Scientist: The target is S-adenosylmethionine decarboxylase proenzyme from Bacillaceae: MDTLGHHIVSDLWGCNVRKLINKTYLENELVSAAEKSGATVCGVFFHEFSPQGISGVVILAESHLSVHSFPEHGYASIDIYTCGRHVQPELAIQYLYSSLEAKYNNCRELVRGIKPENV

The starting design is a 92-residue minibinder: GRAELDALFDAAYDRIEEIYRFMLSNLGPRPFVRTVVFEFPSPDPDDPSISEFEFTFSLVDPDQTVAERAAQVEAQYRDAVAGLRAFRARYN

Predicted complex (target, then binder):
């Protein structure tokens, strides 16, 4: 097997706007989501934009989990890349779907890192 | 090589089953769509492009019972496996 990981992007629509503008809340929830997936958190960086919106990343031993909130649309873009069979990234997405009180979750998964024969 | 191609197909079958079992453990009423894309080398050895197989699990009807949700997920699993088998036939 020459694949290196699974990349899942999720569109969460109809989120609770008060949660989407709260940097500390989002930071705590993404860390919690990562931990529920079985991943190990190594570090975080979150930036709050003016007048609103937050971008954040949680660095994992297994790769990353990120968020971009768009409070004006009630929308959060979630991105999780994981490697290793012990991590279940769908648990992180499901946690955030619930905690952000989103009404709709549309996600796509791409299996990444297929090693070409000649490299 | 052939062994590496077979391993990619085995991984795809395993992932479809893993998602299926996850869906069966999570039959809640909240709308959910999950699309999965697997990349394979082209079946034409002279074509350097990537060939893709895609399948979707979805539970979006709020009026479904739990039994109906389970039946839909099972049907989607069967469709995904059958689709992957048909896709694989392009490689001989």
């Amino acid at each position: 097997m020459d694949t290196l990981g699974h990349h899942i992007v999720s569109d969460l629509w109809g989120c609770n706007v008060r949660k989407l503008i709260n940097k500390t809340y989002l930071e705590n929830e993404l860390v919690s989501a990562a931990e529920k997936s079985g991943a190990t958190v190594c570090g975080v960086f979150f930036h709050e934009f003016s007048p609103q919106g937050i971008s954040g990343v949680v660095i994992l031993a297994e790769s990353h989990l990120s968020v971009h909130s768009f409070p004006e649309h009630g929308y959060a873009s979630i991105d999780i890349y994981t490697c290793g069979r012990h991590v279940q990234p769908e648990l992180a997405i499901q946690y955030l779907y619930s905690s952000l009180e989103a009404k709709y979750n549309n996600c796509r998964e791409l299996v990444r890192g297929i090693k070409p024969e000649n490299v | 090589g052939r062994a590496e191609l077979d391993a990619l197909f085995d991984a795809a079958y395993d992932r479809i089953e893993e998602i299926y079992r996850f869906m069966l453990s999570n039959l809640g009423p909240r709308p959910f769509v999950r699309t999965v894309v697997f990349e394979f080398p082209s079946p034409d050895p002279d074509d350097p492009s990537i060939s893709e197989f895609e399948f979707t699990f979805s539970l979006v009807d709020p009026d479904q019972t739990v039994a109906e949700r389970a039946a839909q997920v099972e049907a989607q699993y069967r469709d995904a496996v059958a689709g992957l088998r048909a896709f694989r036939a392009r490689y001989n």

Where do they meet?

Colleague: The binder's first strand pairs with the target strand running from N105 to V111, while its first helix lies against target M1, H6, E90 and L91. Every structure and binding effect I describe is a prediction, not an experimental finding.

Scientist: Binder R15, in that helix, forms salt bridges with target E90 and E109. Binder loop residue R30 hydrogen-bonds to the backbone of target Y97 and A102. If R15K+R30E were built, would it beat the starting design?

Colleague: Probably not; it would fall short, and no reliable binding arrangement emerges. Lysine may bridge the acids less well, and glutamate cannot donate those hydrogen bonds, so either could be responsible.

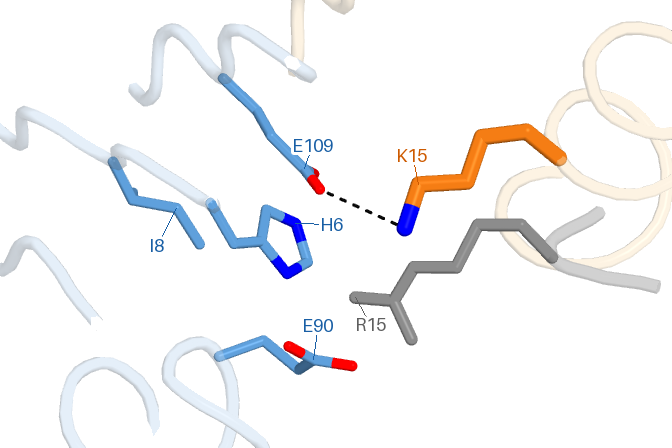
R15K near target H6, E90 and E109, with the old side chain gray, the new one orange and target residues blue. The close-ups each come from a single predicted structure, whose polar contacts are dashed; the description keeps to bonds found in a majority of the models.

Scientist: On the binder's first strand, V36 touches target E109, while V37 and E39 touch target L110. Is complex formation favoured by V36A+V37A+E39Q?

Colleague: It is predicted to be disfavoured, and the binder's placement becomes uncertain. The alanines may strip too much packing from the pairing strand.

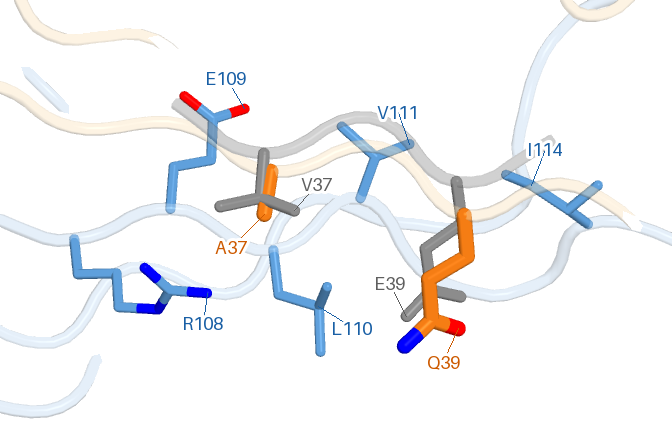
V37A and E39Q beside target E109, L110 and V111.

Scientist: Binder E18 sits near the like-charged target E90, and binder R34 pairs with target E90 and E109. Does E18R+R34W+E39Q show enhanced affinity in the prediction?

Colleague: Yes, predicted affinity is greatly enhanced, and this becomes the parent sequence. Binder W34 lies against target I8, E90, I93 and C107 and hydrogen-bonds to target E109. Binder R18 only grazes the surface, and Q39 keeps the contact with target L110. Filling a partly hydrophobic patch and removing a repulsion could both contribute.

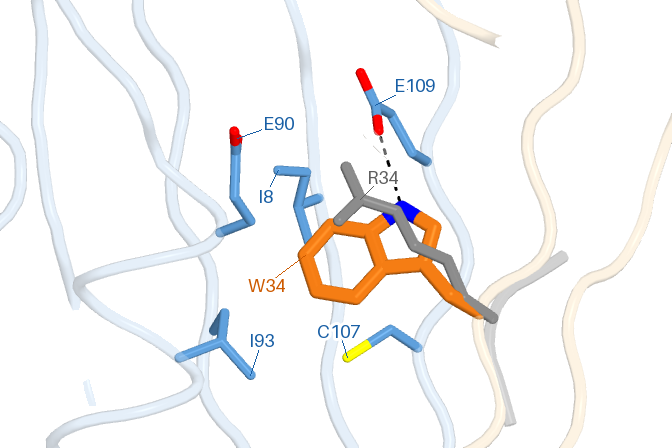
R34W among target I8, E90, I93, C107 and E109.

Scientist: Binder helix residues E4 and F22 touch target M1 and target E90, L91 and Q94, respectively. Should I expect E4S+F22V+Q39M to leave binding intact?

Colleague: Expect a large change for the worse. Binder S4 loses target M1 and binder V22 loses target L91, while M39 still reaches target L110. The shorter side chains probably leave the helix poorly seated.

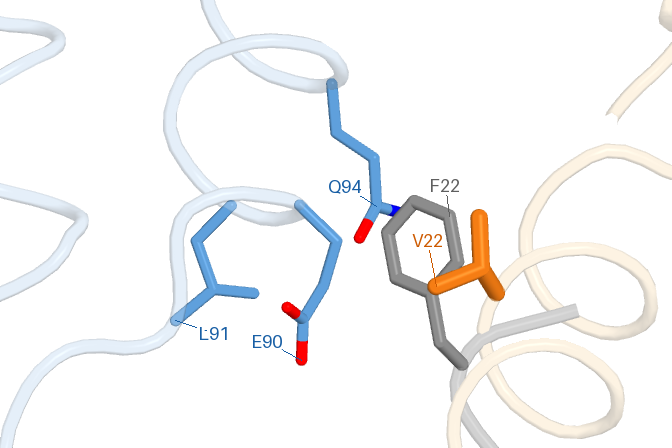
F22V facing target E90, L91 and Q94.

Scientist: In the same binder helix, D14 has no lasting contact and I19 touches target E90. Would D14A+I19L beat the parent sequence?

Colleague: Most likely, yes, and both substitutions carry forward. Neither new residue holds a steady contact, but binder W34 gains packing against target E109. Alanine and leucine both favour helices, so the benefit may be indirect.

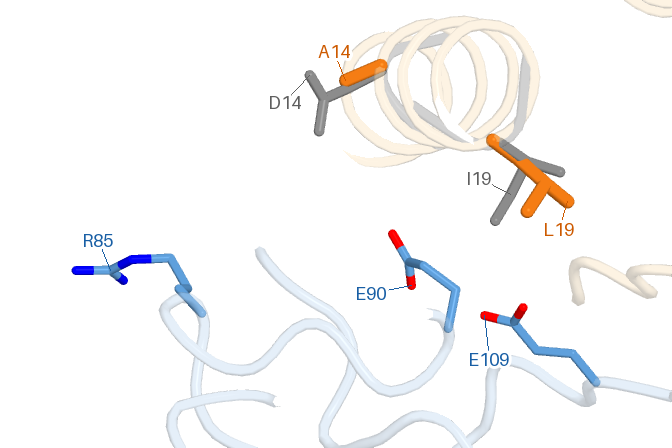
I19L and D14A with target R85, E90 and E109.

Scientist: Binder helix residue M23 makes no steady contact, and strand residue F32 rests on target Y97. Does M23Q+F32L favour or disfavour the complex?

Colleague: It disfavours it, in the prediction. Binder L32 touches target N105 instead, and Q23 stays unengaged. Lost aromatic packing or a disturbed binder core could explain it.

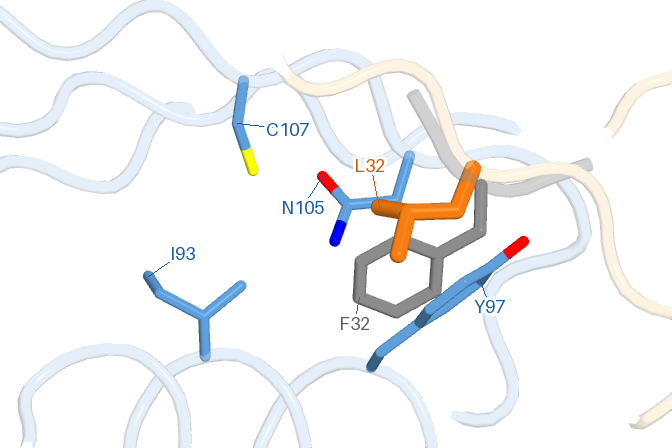
F32L near target Y97 and N105.

Scientist: Binder T35 pairs through its backbone with target C107 and E109 and touches target R108; binder Q39 touches target L110. Does T35E+Q39W enhance predicted affinity?

Colleague: No, computed affinity is diminished. Binder W39 keeps its contact, and E35 gains a salt bridge to target R108, but binder E54 loses its own. The new acid may merely displace an existing partner.

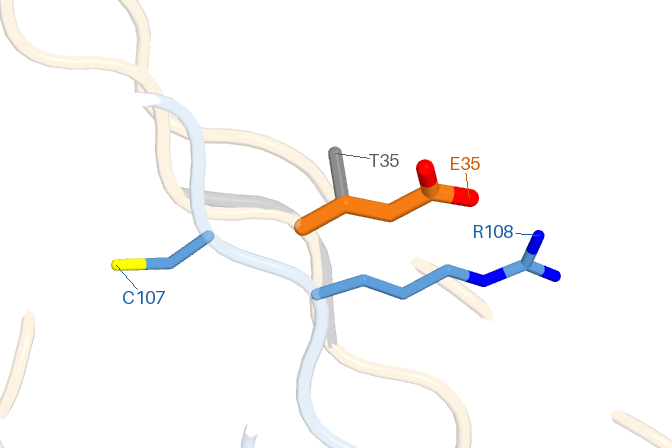
T35E beside target C107 and R108.

Scientist: Binder P48 sits in a loop without a steady target contact. Should I expect P48D to leave binding intact?

Colleague: Expect a change for the worse. Binder D48 is equally unengaged, and W34 loses its packing on target E109. The contacts offer no direct cause, though proline may stiffen the loop usefully.

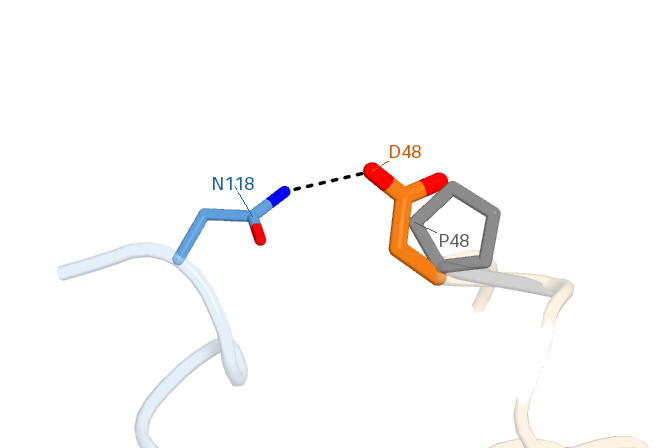
P48D with target N118.

Scientist: Binder F22 covers target E90, L91 and Q94, while binder T35 and F38 touch target R108 and V111, respectively. Would an F22Y+T35S+F38Y mutant outdo the parent sequence?

Colleague: Probably not; it would fall far short. Binder Y22 hydrogen-bonds to target Q94 but loses target L91, S35 loses target R108, and Y38 keeps its contact. The added polarity apparently fails to repay the lost packing.

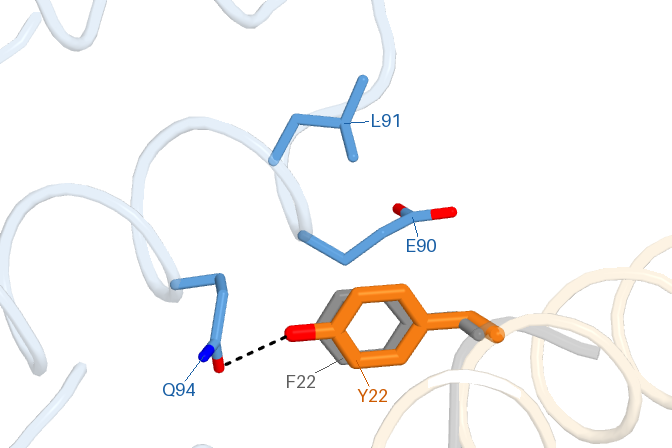
F22Y facing target E90, L91 and Q94.

Scientist: In the parent sequence, binder R18 now forms a salt bridge with target E90. Is complex formation favoured or disfavoured by R18S?

Colleague: Neither; it is predicted to be about the same, so arginine stays. Serine only brushes target E90, suggesting that this bridge is dispensable.

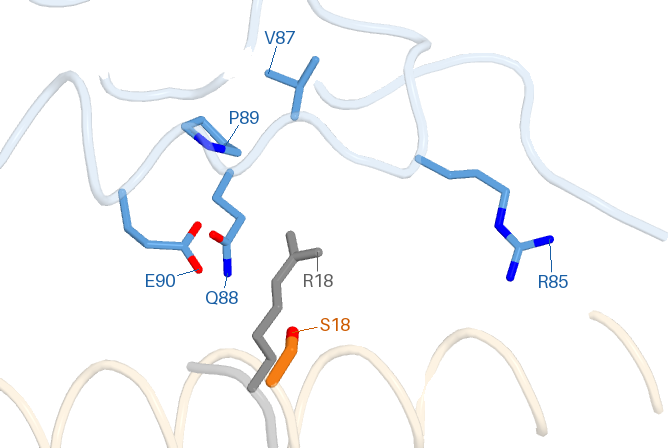
R18S near target Q88 and E90.

Scientist: Binder R15 bridges the two target acids, W34 fills the patch around target I93, and V37 touches target L110. Is R15Q+W34F+V37I predicted to show enhanced affinity?

Colleague: No, modelled affinity is sharply diminished. Binder Q15 has only a hydrogen bond to target E109, and F34 loses both target I93 and the ring's hydrogen bond. Binder I37 preserves its contacts, so the other two substitutions are likelier causes.

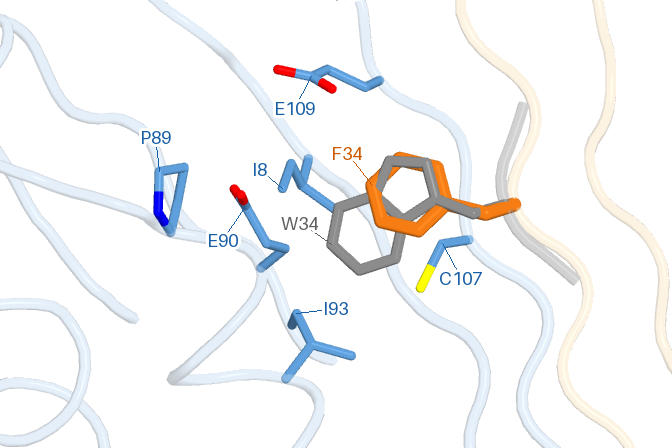
W34F among target I8, I93, C107 and E109.

Scientist: Binder loop residue P31 rests on target Y104, V36 touches target E109, and binder loop residue S42 has no steady partner. Should I expect P31R+V36A+S42P to change binding?

Colleague: Yes, expect it to worsen. These positions keep their contacts, although binder V33 loses target N106. Moving prolines may alter the backbone, but the cause is unclear.

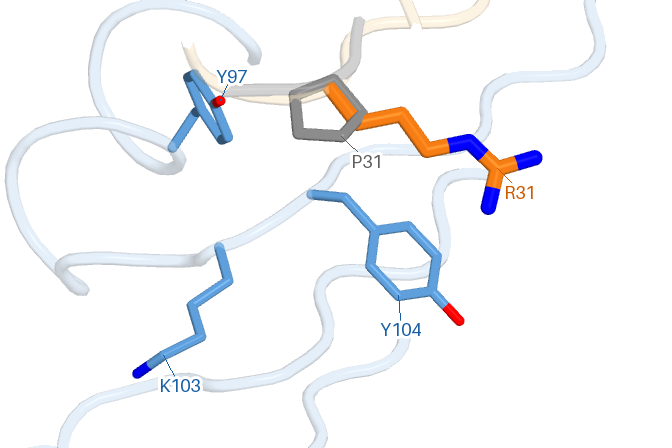
P31R near target Y97, K103 and Y104.

Scientist: Binder R18 pairs with target E90, loop residue N26 grazes target Q94, and T35 touches target R108. If built, would R18Y+N26S+T35M be expected to beat the parent sequence?

Colleague: Probably not; it is predicted to fall short. Binder Y18 hydrogen-bonds to target Q88 and E90, and S26 to target Q94, while M35 keeps threonine's contacts. However, binder F22 loses target L91 and binder E54 loses target R108, which may outweigh the gains.

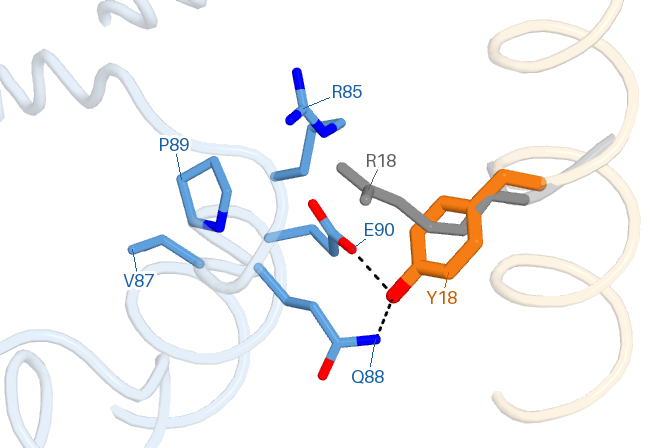
R18Y near target Q88 and E90.

Scientist: Besides bridging the acids, binder R15 lies near target H6. Is the complex favoured by R15V alone?

Colleague: It is disfavoured in the model. Valine only skims target H6 and E109, and both salt bridges disappear. This acidic spot seems to need a long, positive side chain.

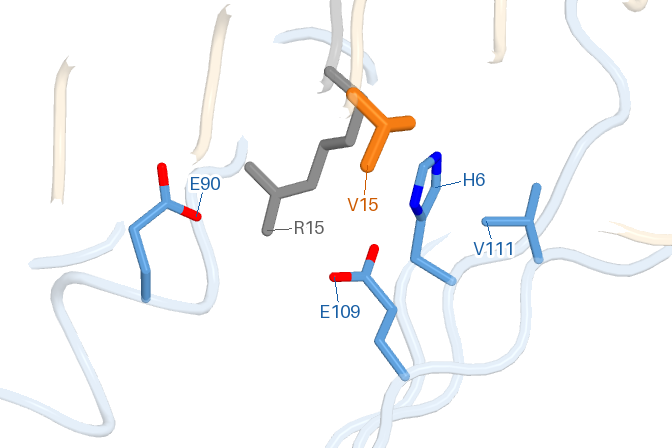
R15V near target H6, E90 and E109.

Scientist: Binder F55, on the second strand, has no steady target contact. Does F55A enhance computed affinity?

Colleague: Yes, predicted affinity is enhanced, and F55A joins the parent sequence. Alanine makes no contact either. Binder F32 gains target N105 and binder R18 loses its salt bridge, but neither shift explains the improvement.

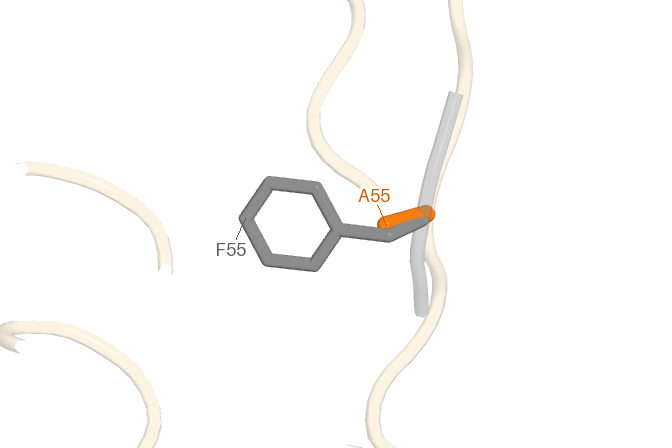
F55A, with no target residue close enough to draw.

Scientist: Binder L19 grazes target E109, R30 bonds to the backbone of target Y97 and A102, and V37 touches target L110. Should I expect L19P+R30Q+V37T to leave binding intact?

Colleague: Expect it to become far worse, with no dependable arrangement of the complex. Proline probably disrupts the helix, though the other substitutions may contribute.

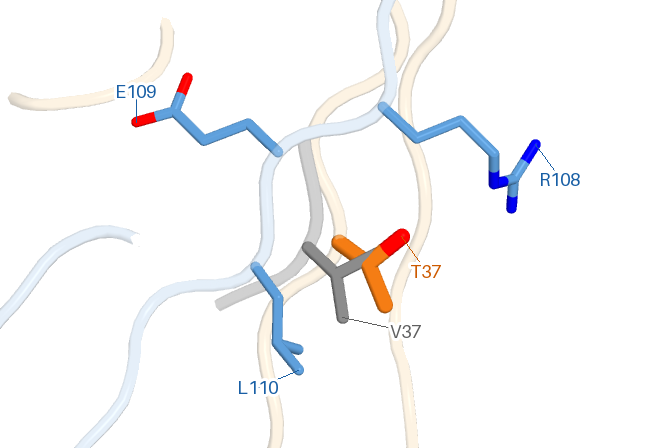
V37T beside target R108, E109 and L110.

Scientist: Binder R30 also lies against target Y97, and strand residue F40 just reaches target I114. Would R30H+F40Y beat the parent sequence?

Colleague: Probably not; they'd be about even, so neither is kept. Binder H30 touches target K103 instead, Y40 has no steady contact, and R18 regains its bridge to target E90. The hydrogen bonds from binder R30 appear dispensable in this combination.

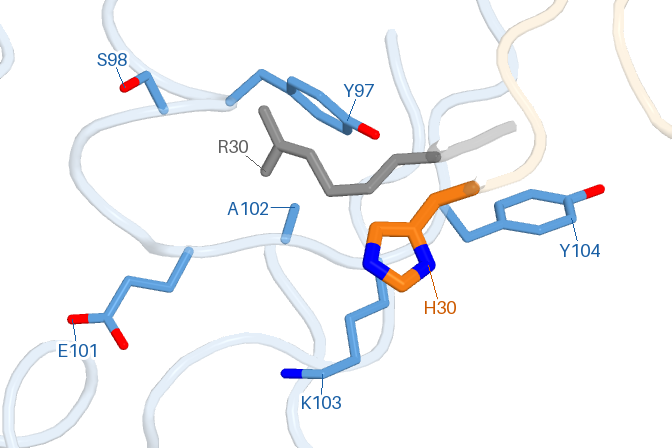
R30H near target Y97, A102 and K103.

Scientist: Binder P31 touches target Y104 and bonds through its backbone to target Y97 and N105. Is complex formation favoured or disfavoured by P31R alone?

Colleague: Disfavoured, by prediction. Arginine keeps those contacts and adds a backbone bond to target K103, but binder R30 loses its bond to target Y97. Proline's rigidity may help shape the entry into the strand.

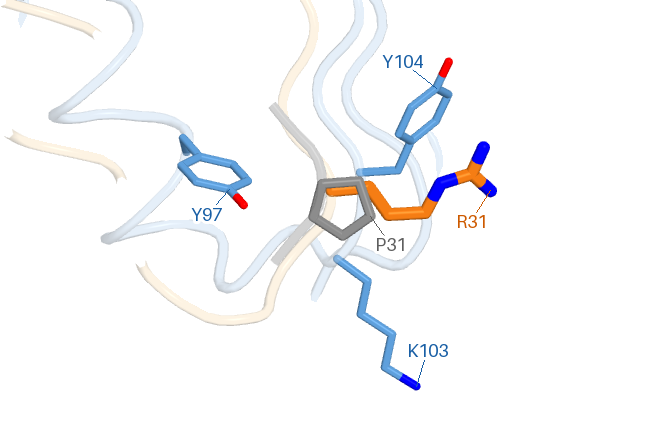
P31R beside target Y97, K103 and Y104.

Scientist: Which design comes out best overall?

Colleague: The one carrying D14A+E18R+I19L+R34W+E39Q+F55A. Its interface is confidently modelled, and it is predicted to bind far better than the start: GRAELDALFDAAYARIERLYRFMLSNLGPRPFVWTVVFQFPSPDPDDPSISEFEATFSLVDPDQTVAERAAQVEAQYRDAVAGLRAFRARYN

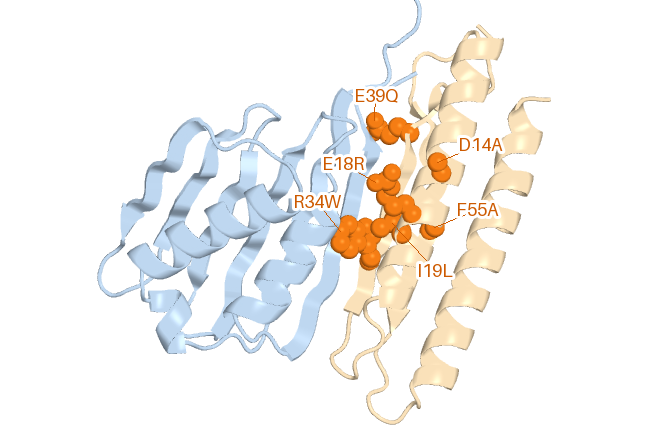
The final complex, with the target pale blue, the binder pale orange and the side chains that differ from the start as orange spheres.

Scientist: So what does this target want from a binder?

Colleague: The predictions favour a binder strand whose residues 33, 35 and 37 pair with target N105 through V111, preceded by proline at 31. They favour tryptophan at binder 34, combining broad packing with a hydrogen bond, and arginine at 15 against target E90 and E109. Phenylalanines at binder 22 and 32 suit target L91 and Y97, and threonine at 35 leaves binder E54 paired with target R108. The evidence for 22, 32, 34 and 35 comes only from combined substitutions.

Binder position 18 accepts arginine or serine, and residues without direct contacts matter too, with proline preferred at 48 and alanine at 55. The predictions argue against shrinking the main packing side chains, putting proline in the helix, or trading established packing for extra hydrogen bonds.